Side-chain replacements in a nanobody designed against a Rap1a-domain protein

The target is a Rap1a immunity protein domain-containing protein from Hyphomicrobiales: MPHLPRLSSGRSQALGLALSLLAGTQANAQSAGDVLDKMTPEQSTSYINGVVEGLAYARWLQDKPDRTGMACIYDWNYGDDAKANSRRLIAWLERHPDKPVGALVHTLIKKDCGA

The starting nanobody is: EVQLLESGGGLVQPGGSLRLSCAASGRTRTVHGMAWFRQAPGKERELVSEILLLDVTNYADSVKGRFTISRDNSKNTLYLQMNSLKPEDTAVYYCNAKKYSGSSKYDYWGQGTLVTVSS

The predicted pose of the binder on its target:
């Protein structure tokens, strides 16, 4: 087991320092606006496909050994309806520039492939 | 901040072919969508074809099967291959690029190239 760091006896100074460090350094998920405004088309495509494949793997971990949900998600992005699904996703990204891409993709996949 | 220059228009007989080009310059790195529009005399500008993010393509019903849109990102150039041309395809053809800045969506337009299809 890793050892917890020992805190000094200076109560107010130690607490103030720890809180200030935590407040300044949070990473955030890429928003729809980040994908549309700050990425090249190639970067945006790679990011979106990565999100979809991550959701598919997470669905398999939840459902194993049943692969039906994971297969639906792969077909959603790469199957016969992929063009129509991508069109719906693009419209959704444009409408919600402040939302994380993962949340927007998940919403459409849940609608089409269930929970 | 994005400049678009169309070329390849001209006079052609019905059944003929033309290839339009649109060279994009300026801040093109984050241009996610490009399109061809056309405007015939006395009519409103209409979408002919577009390429969106994820390589999604769309075509107007009137050109589907005859026109093919393509994009070469290494040259920042959009193409429209027009086959089996009809007199009703006569119009000024405009290149369009779509870009975002923050939450705002912007369209950039070229000056157009004239396509005339006549007997």
């Amino acid at each position: 087991m890793p050892h917890l760091p020992r805190l000094s006896s200076g109560r107010s100074q130690a607490l103030g320092l720890a809180l200030s460090l935590l407040a300044g350094t949070q990473a955030n998920a890429q928003s729809a606006g980040d994908v549309l405004d700050k990425m090249t088309p190639e970067q945006s495509t790679s990011y979106i496909n990565g999100v979809v494949e991550g959701l598919a793997y997470a669905r398999w971990l939840q459902d194993k050994p049943d692969r039906t949900g994971m297969a639906c998600i792969y077909d959603w992005n790469y199957g016969d309806d992929a063009k129509a699904n991508s069109r719906r996703l693009i419209a959704w990204l444009e409408r919600h520039p402040d939302k994380p891409v993962g949340a927007l993709v998940h919403t459409l996949i849940k609608k089409d492939c269930g929970a | 901040e994005v400049q678009l220059l169309e070329s390849g228009g001209g006079l052609v007989q019905p059944g003929g072919s033309l290839r339009l080009s649109c060279a994009a310059s300026g801040r093109t790195r984050t241009v996610h969508g490009m399109a061809w529009f056309r405007q015939a005399p006395g009519k409103e500008r209409e979408l002919v074809s577009e390429i969106l993010l994820l390589d999604v393509t769309n075509y107007a019903d009137s050109v589907k099967g005859r026109f093919t849109i393509s994009r070469d990102n290494s040259k920042n150039t959009l193409y429209l291959q027009m086959n089996s041309l009809k007199p009703e395809d006569t119009a000024v053809y405009y290149c369009n690029a779509k870009k975002y800045s923050g939450s705002s969506k912007y369209d950039y337009w070229g000056q157009g190239t004239l396509v005339t299809v006549s007997s």

Residues are numbered sequentially along each chain, without an antibody numbering scheme. All structures and binding effects here come from computation, not measurement.

The site is mostly helical and combines two stretches of the target, Val35 to Ile48 and Lys83 to Pro97. The nanobody's CDR1 faces the first, while CDR2 and CDR3 each touch both. Every mutant is compared with its parent, the best design so far.

The first mutant is H32K+Y100F. In CDR1, His32 hydrogen-bonds to the target backbone at Val35, Leu36 and Met39. In CDR3, Tyr100 lies against target Leu36, Asp37 and Glu94 and hydrogen-bonds to Glu94. Predicted affinity falls sharply, and no reliable complex emerges. Phenylalanine lacks tyrosine's hydroxyl, but the two effects cannot be separated.

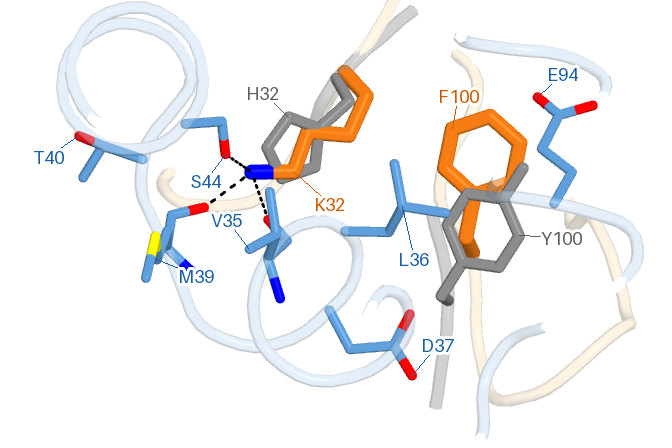
H32K+Y100F near target Leu36, Met39 and Glu94, with old side chains gray, new ones orange and target residues blue. In every panel, a dashed line is a polar contact in that particular model; only those that persist from model to model count as bonds in the text.

R29L+T30Y+L53T+G102A alters all three loops. Arg29 touches target Thr40, Thr30 touches Asp37 and Lys38, Leu53 rests on Ser44 and Ile90, and the Gly102 backbone bonds to Asp37. Modeled engagement wanes greatly, leaving the binding mode uncertain. Lost nonpolar surface at 53 is one of several possible causes.

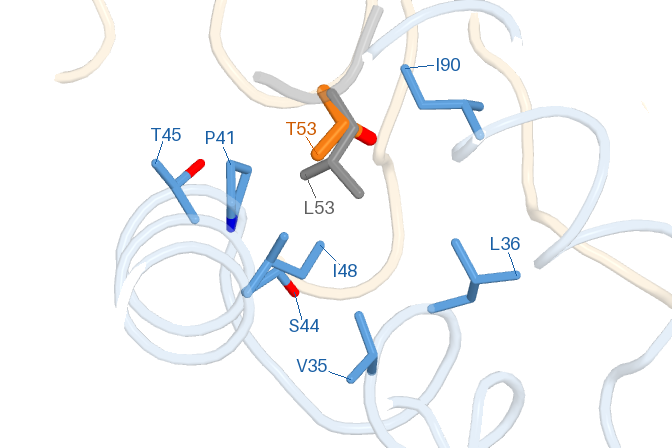
L53T, laid onto the parent's pose, near target Ser44 and Ile90.

L53F changes only the CDR2 leucine that meets target Ser44 and Ile90. The prediction is far worse, with no dependable placement. The larger, rigid ring may not fit with the surrounding binder residues as they stand.

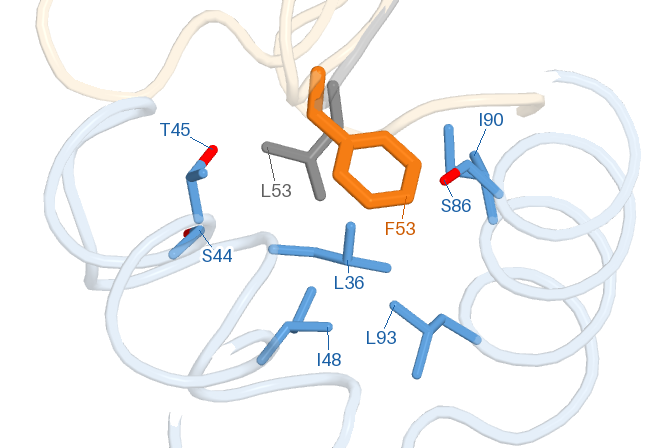
L53F, laid onto the parent's pose, near target Leu36, Ser44 and Ile90.

In V56P+N58Y, the CDR2 residues replaced are Val56, which rests on target Ser86, Arg87 and Ile90, and Asn58, which hydrogen-bonds to Arg87. The mutant is computed to be much less sticky, and its pose is unresolved. Proline may distort the loop, or tyrosine may crowd Arg87.

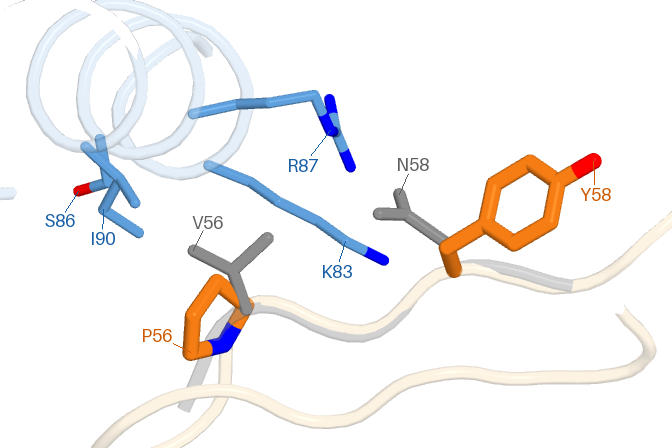
V56P+N58Y, laid onto the parent's pose, near target Ser86, Arg87 and Ile90.

H32K+L52I+L53F+N58D revisits His32 with its backbone bonds, Leu53 beside target Ser44 and Ile90, and Asn58 beside Arg87. It also replaces Leu52, which grazes Ile90. The set greatly strengthens predicted binding, and this mutant becomes the parent.

Lys32 keeps the three hydrogen bonds, Ile52 settles against Ile90, and Phe53 extends its reach to target Leu36 and Pro41. Asp58 forms salt bridges with Lys83 and Arg87. Binder Leu54 gains a backbone bond to Thr45, while Thr57 loses one to Arg87. Charge pairing and fuller hydrophobic packing probably help, though no replacement can claim the gain alone. H32K and L53F both appeared in poorer mutants, so their value seems to depend on context.

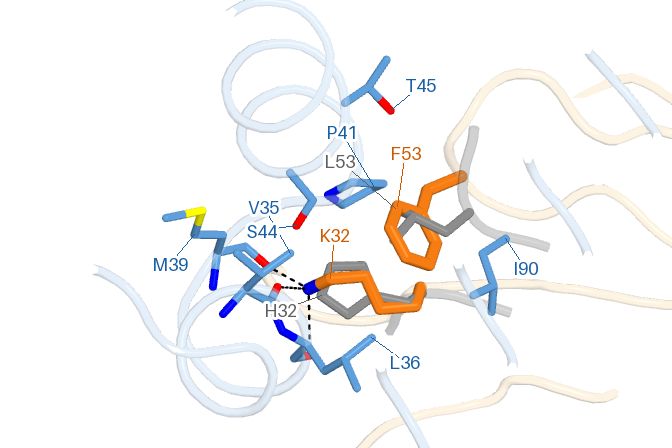
H32K+L53F near target Leu36, Met39, Pro41, Ser44 and Ile90.

K32S+V56N replaces the lysine bonded to the target backbone and the valine now lying against target Lys83 and Arg87. Modeling suggests much looser binding and yields no trustworthy complex. Serine may be too short to make lysine's bonds, and asparagine gives up nonpolar surface.

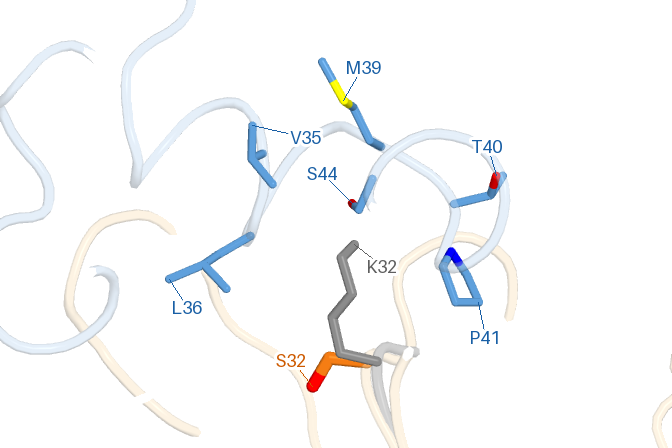
K32S, laid onto the parent's pose, near target Val35, Leu36 and Met39.

T30M+K32Y+L54Q+S101W again replaces Lys32, along with Thr30 beside target Lys38 and Ser101 at the edge of Asp37. It also replaces Leu54, which nestles among target Thr45, Ile48, Ser86 and Ile90. Predicted affinity drops steeply, with no settled pose. Added bulk or a polar amide in leucine's largely hydrophobic niche could be responsible.

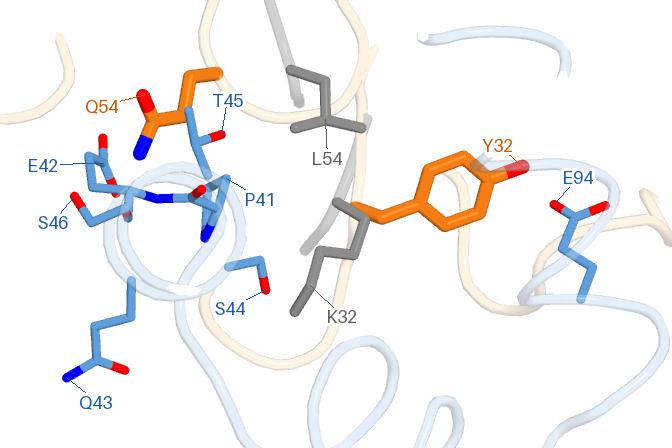
K32Y+L54Q, laid onto the parent's pose, near target Pro41, Ser44 and Thr45.

K32R+D55S exchanges the backbone-bonding lysine for another cation and replaces Asp55, which only brushes target Thr45. Computed engagement weakens greatly, and the placement is doubtful. Arginine's broad tip may not fit where an amine does, although Asp55 could matter to the loop's shape.

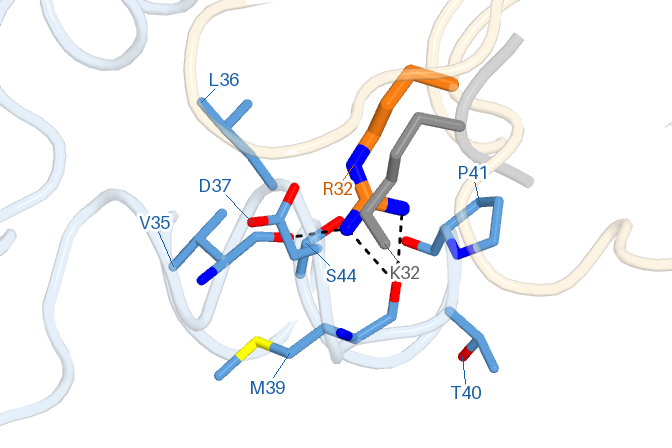
K32R near target Val35, Leu36 and Met39.

T30I+Y100E replaces the threonine beside target Lys38 and the tyrosine that covers Leu36 and bonds to Glu94. The predicted result is far worse, without a credible complex. Glutamate removes the ring and would bring negative charge near target Asp37 and Glu94, a likely source of repulsion.

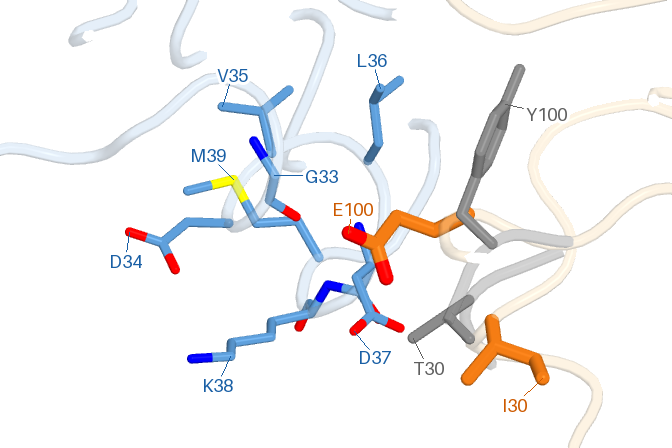
T30I+Y100E, laid onto the parent's pose, near target Leu36, Asp37 and Lys38.

Y100F removes just the hydroxyl from that tyrosine. It renders the nanobody less sticky in the model. The ring still lies on target Leu36 and Glu94, but the hydrogen bond to Glu94 is gone, which probably accounts for the loss.

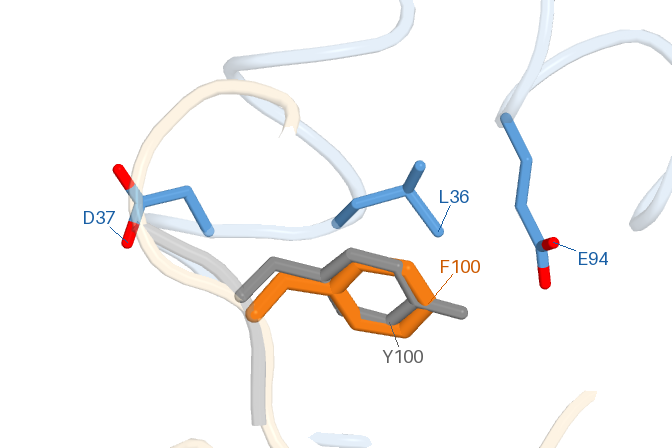
Y100F near target Leu36, Asp37 and Glu94.

F53N+T57V replaces Phe53, which spans target Leu36, Pro41, Ser44 and Ile90, and Thr57, whose backbone bonds to Lys83. The pair greatly weakens predicted binding and leaves the pose undefined. A small polar asparagine is probably a poor cover for this mostly nonpolar patch.

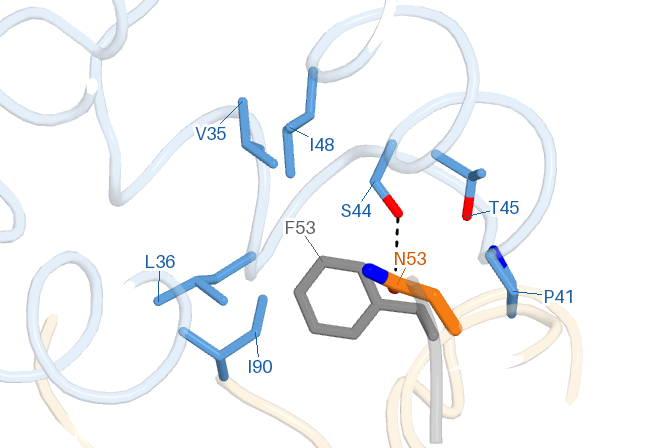
F53N near target Leu36, Pro41, Ser44 and Ile90.

S103G removes a CDR3 side chain that skims target Pro97. The modeled complex suggests tighter binding, so this mutant becomes the parent. Gly103 makes only glancing contact with target Asp37, Glu94 and Pro97, too little to explain the gain. Its backbone freedom may let the loop sit more comfortably.

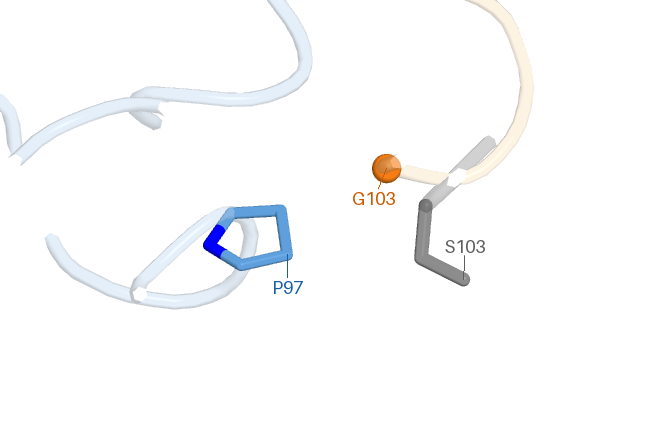
S103G near target Pro97.

F53W+L54I+S101V+G103F replaces the Phe53 and Leu54 that meet at target Ile90, plus the lightly engaged Ser101 and Gly103. Predicted affinity goes far down. Trp53 leaves target Leu36 and Pro41 and takes over Ile48, while Ile54 shifts toward Pro41 and Glu42 and loses its backbone bond to Thr45. Val101 remains peripheral, and Phe103 reaches target Pro97 and Asp98. The larger ring may displace its neighbor, so added bulk need not mean a better fit.

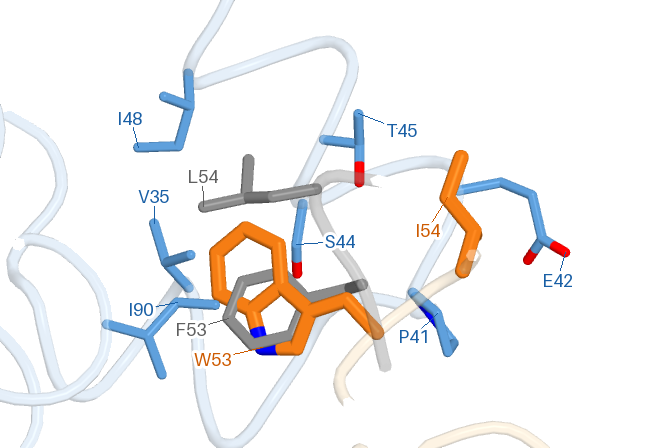
F53W+L54I near target Pro41, Thr45, Ile48 and Ile90.

V56I+T57I replaces the valine against target Lys83 and Arg87 and a threonine that, in this parent, scarcely reaches Lys83. Modeled engagement intensifies, and both replacements pass into the new parent. Ile56 adds contact with target Ser86 and the Ile57 backbone bonds to Lys83, although binder Ile52 no longer rests on Ile90. The pair may seat CDR2 more snugly along this helix.

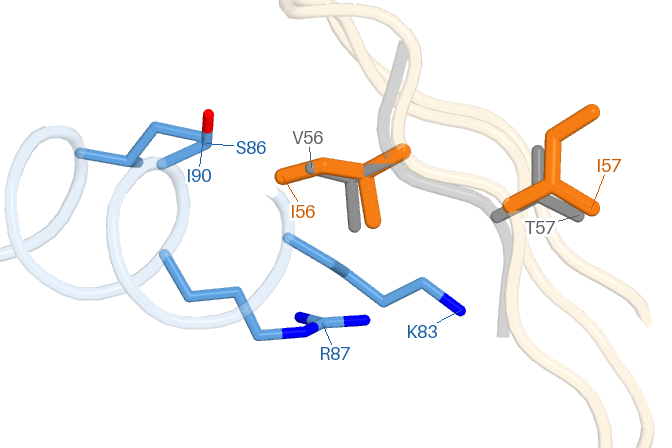
V56I+T57I near target Lys83, Ser86 and Arg87.

I56E+D58L+S101P+K105G replaces that Ile56, the peripheral Ser101 and two salt-bridging residues: Asp58, paired with target Lys83 and Arg87, and Lys105, paired with Glu94. The prediction is much poorer, and no convincing complex forms. Losing both charge anchors is a plausible cause, though proline could also disturb CDR3.

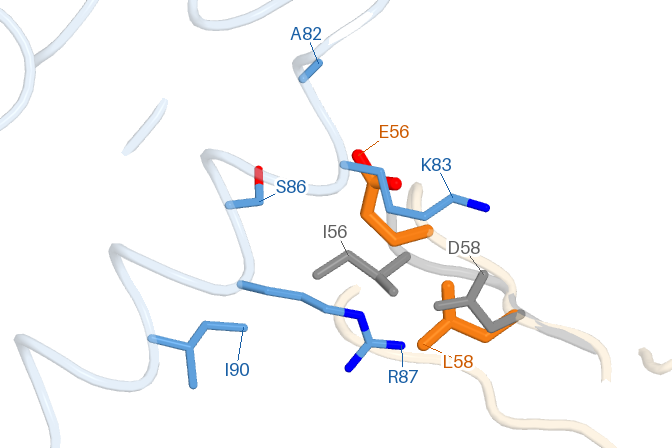
I56E+D58L, laid onto the parent's pose, near target Lys83, Ser86 and Arg87.

R29W+Y100H replaces the arginine on target Thr40 and the tyrosine on Leu36, Asp37 and Glu94. The mutant is computed to be less sticky. Trp29 spreads over target Lys38, Met39 and Thr40, while His100 keeps the hydrogen bond to Glu94 but no longer lies against it. That bond alone may not be enough, though the tryptophan could also be at fault.

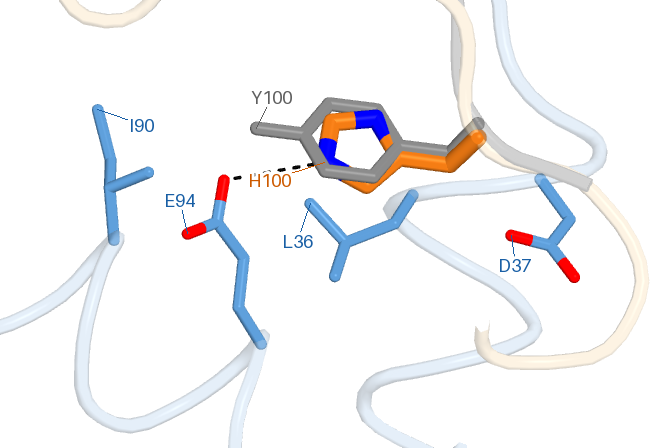
Y100H near target Leu36, Asp37 and Glu94.

F53S+L54I replaces the phenylalanine spanning target Leu36 and Ile90 and the leucine reaching Ile48. Predicted binding weakens greatly, with no clear pose. Serine would leave the hydrophobic patch uncovered, and isoleucine's branch near the backbone may compound the problem.

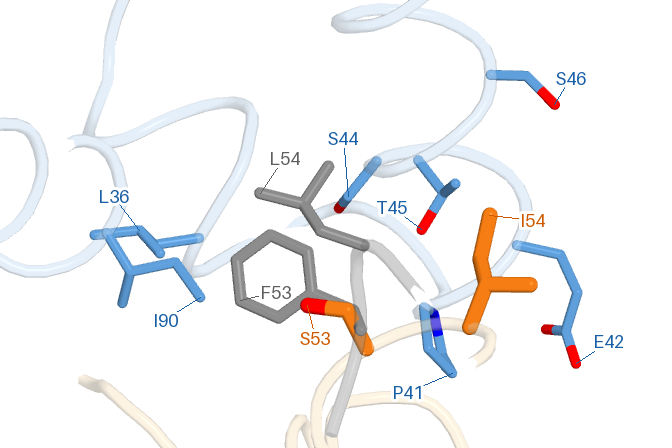
F53S+L54I, laid onto the parent's pose, near target Leu36, Pro41, Thr45 and Ile90.

I56V+D58H replaces the isoleucine and aspartate that both contact target Lys83 and Arg87. The model indicates much looser binding. Val56 touches Ser86, Arg87 and Ile90, and His58 hydrogen-bonds to Arg87, but both salt bridges and the Ile57 backbone bond to Lys83 vanish. Since valine served in earlier parents, the lost negative charge is the likelier cause.

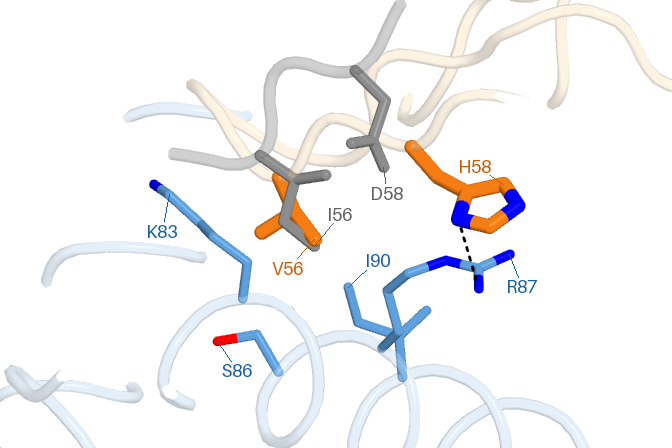
I56V+D58H near target Lys83, Ser86, Arg87 and Ile90.

The best design overall carries H32K+L52I+L53F+V56I+T57I+N58D+S103G. Its interface is modeled with confidence, and it is predicted to bind far better than the starting nanobody.

Its sequence is: EVQLLESGGGLVQPGGSLRLSCAASGRTRTVKGMAWFRQAPGKERELVSEIIFLDIIDYADSVKGRFTISRDNSKNTLYLQMNSLKPEDTAVYYCNAKKYSGGSKYDYWGQGTLVTVSS

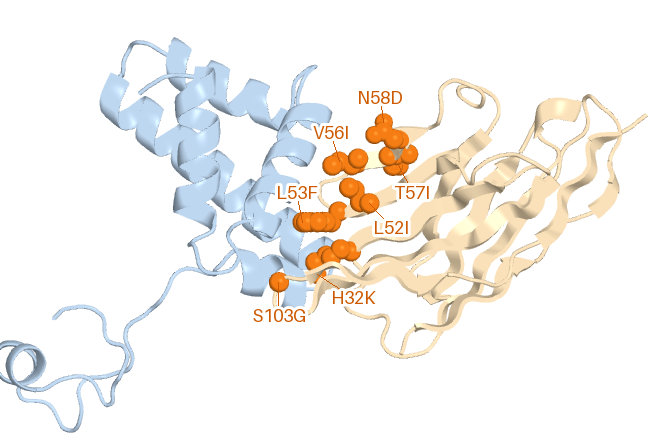
The whole final complex, with the target pale blue, the nanobody pale orange and side chains that differ from the start as orange spheres.

Against this target, the predictions favor a hydrophobic center flanked by complementary charges. Binder Phe53 and Leu54 cover the surface formed by target Leu36, Pro41, Ile48 and Ile90, and Lys32 bonds to the nearby backbone. Phe53 and Lys32 are favored as part of the set that includes Ile52 and Asp58. At the target's basic Lys83 and Arg87, the models prefer an acid at binder position 58 and isoleucines at 56 and 57, with binder Glu50 also pairing with Arg87. On the acidic side, Tyr100 offers a ring to target Leu36 and a hydroxyl to Glu94, Lys105 pairs with Glu94, and glycine suits position 103.

The predictions disfavor removing the hydroxyl at 100. With less certainty, because these replacements came in groups, they also argue against an acid at 100, small polar residues or tryptophan at 53, and giving up Lys32, Leu54 or the negative charge at 58.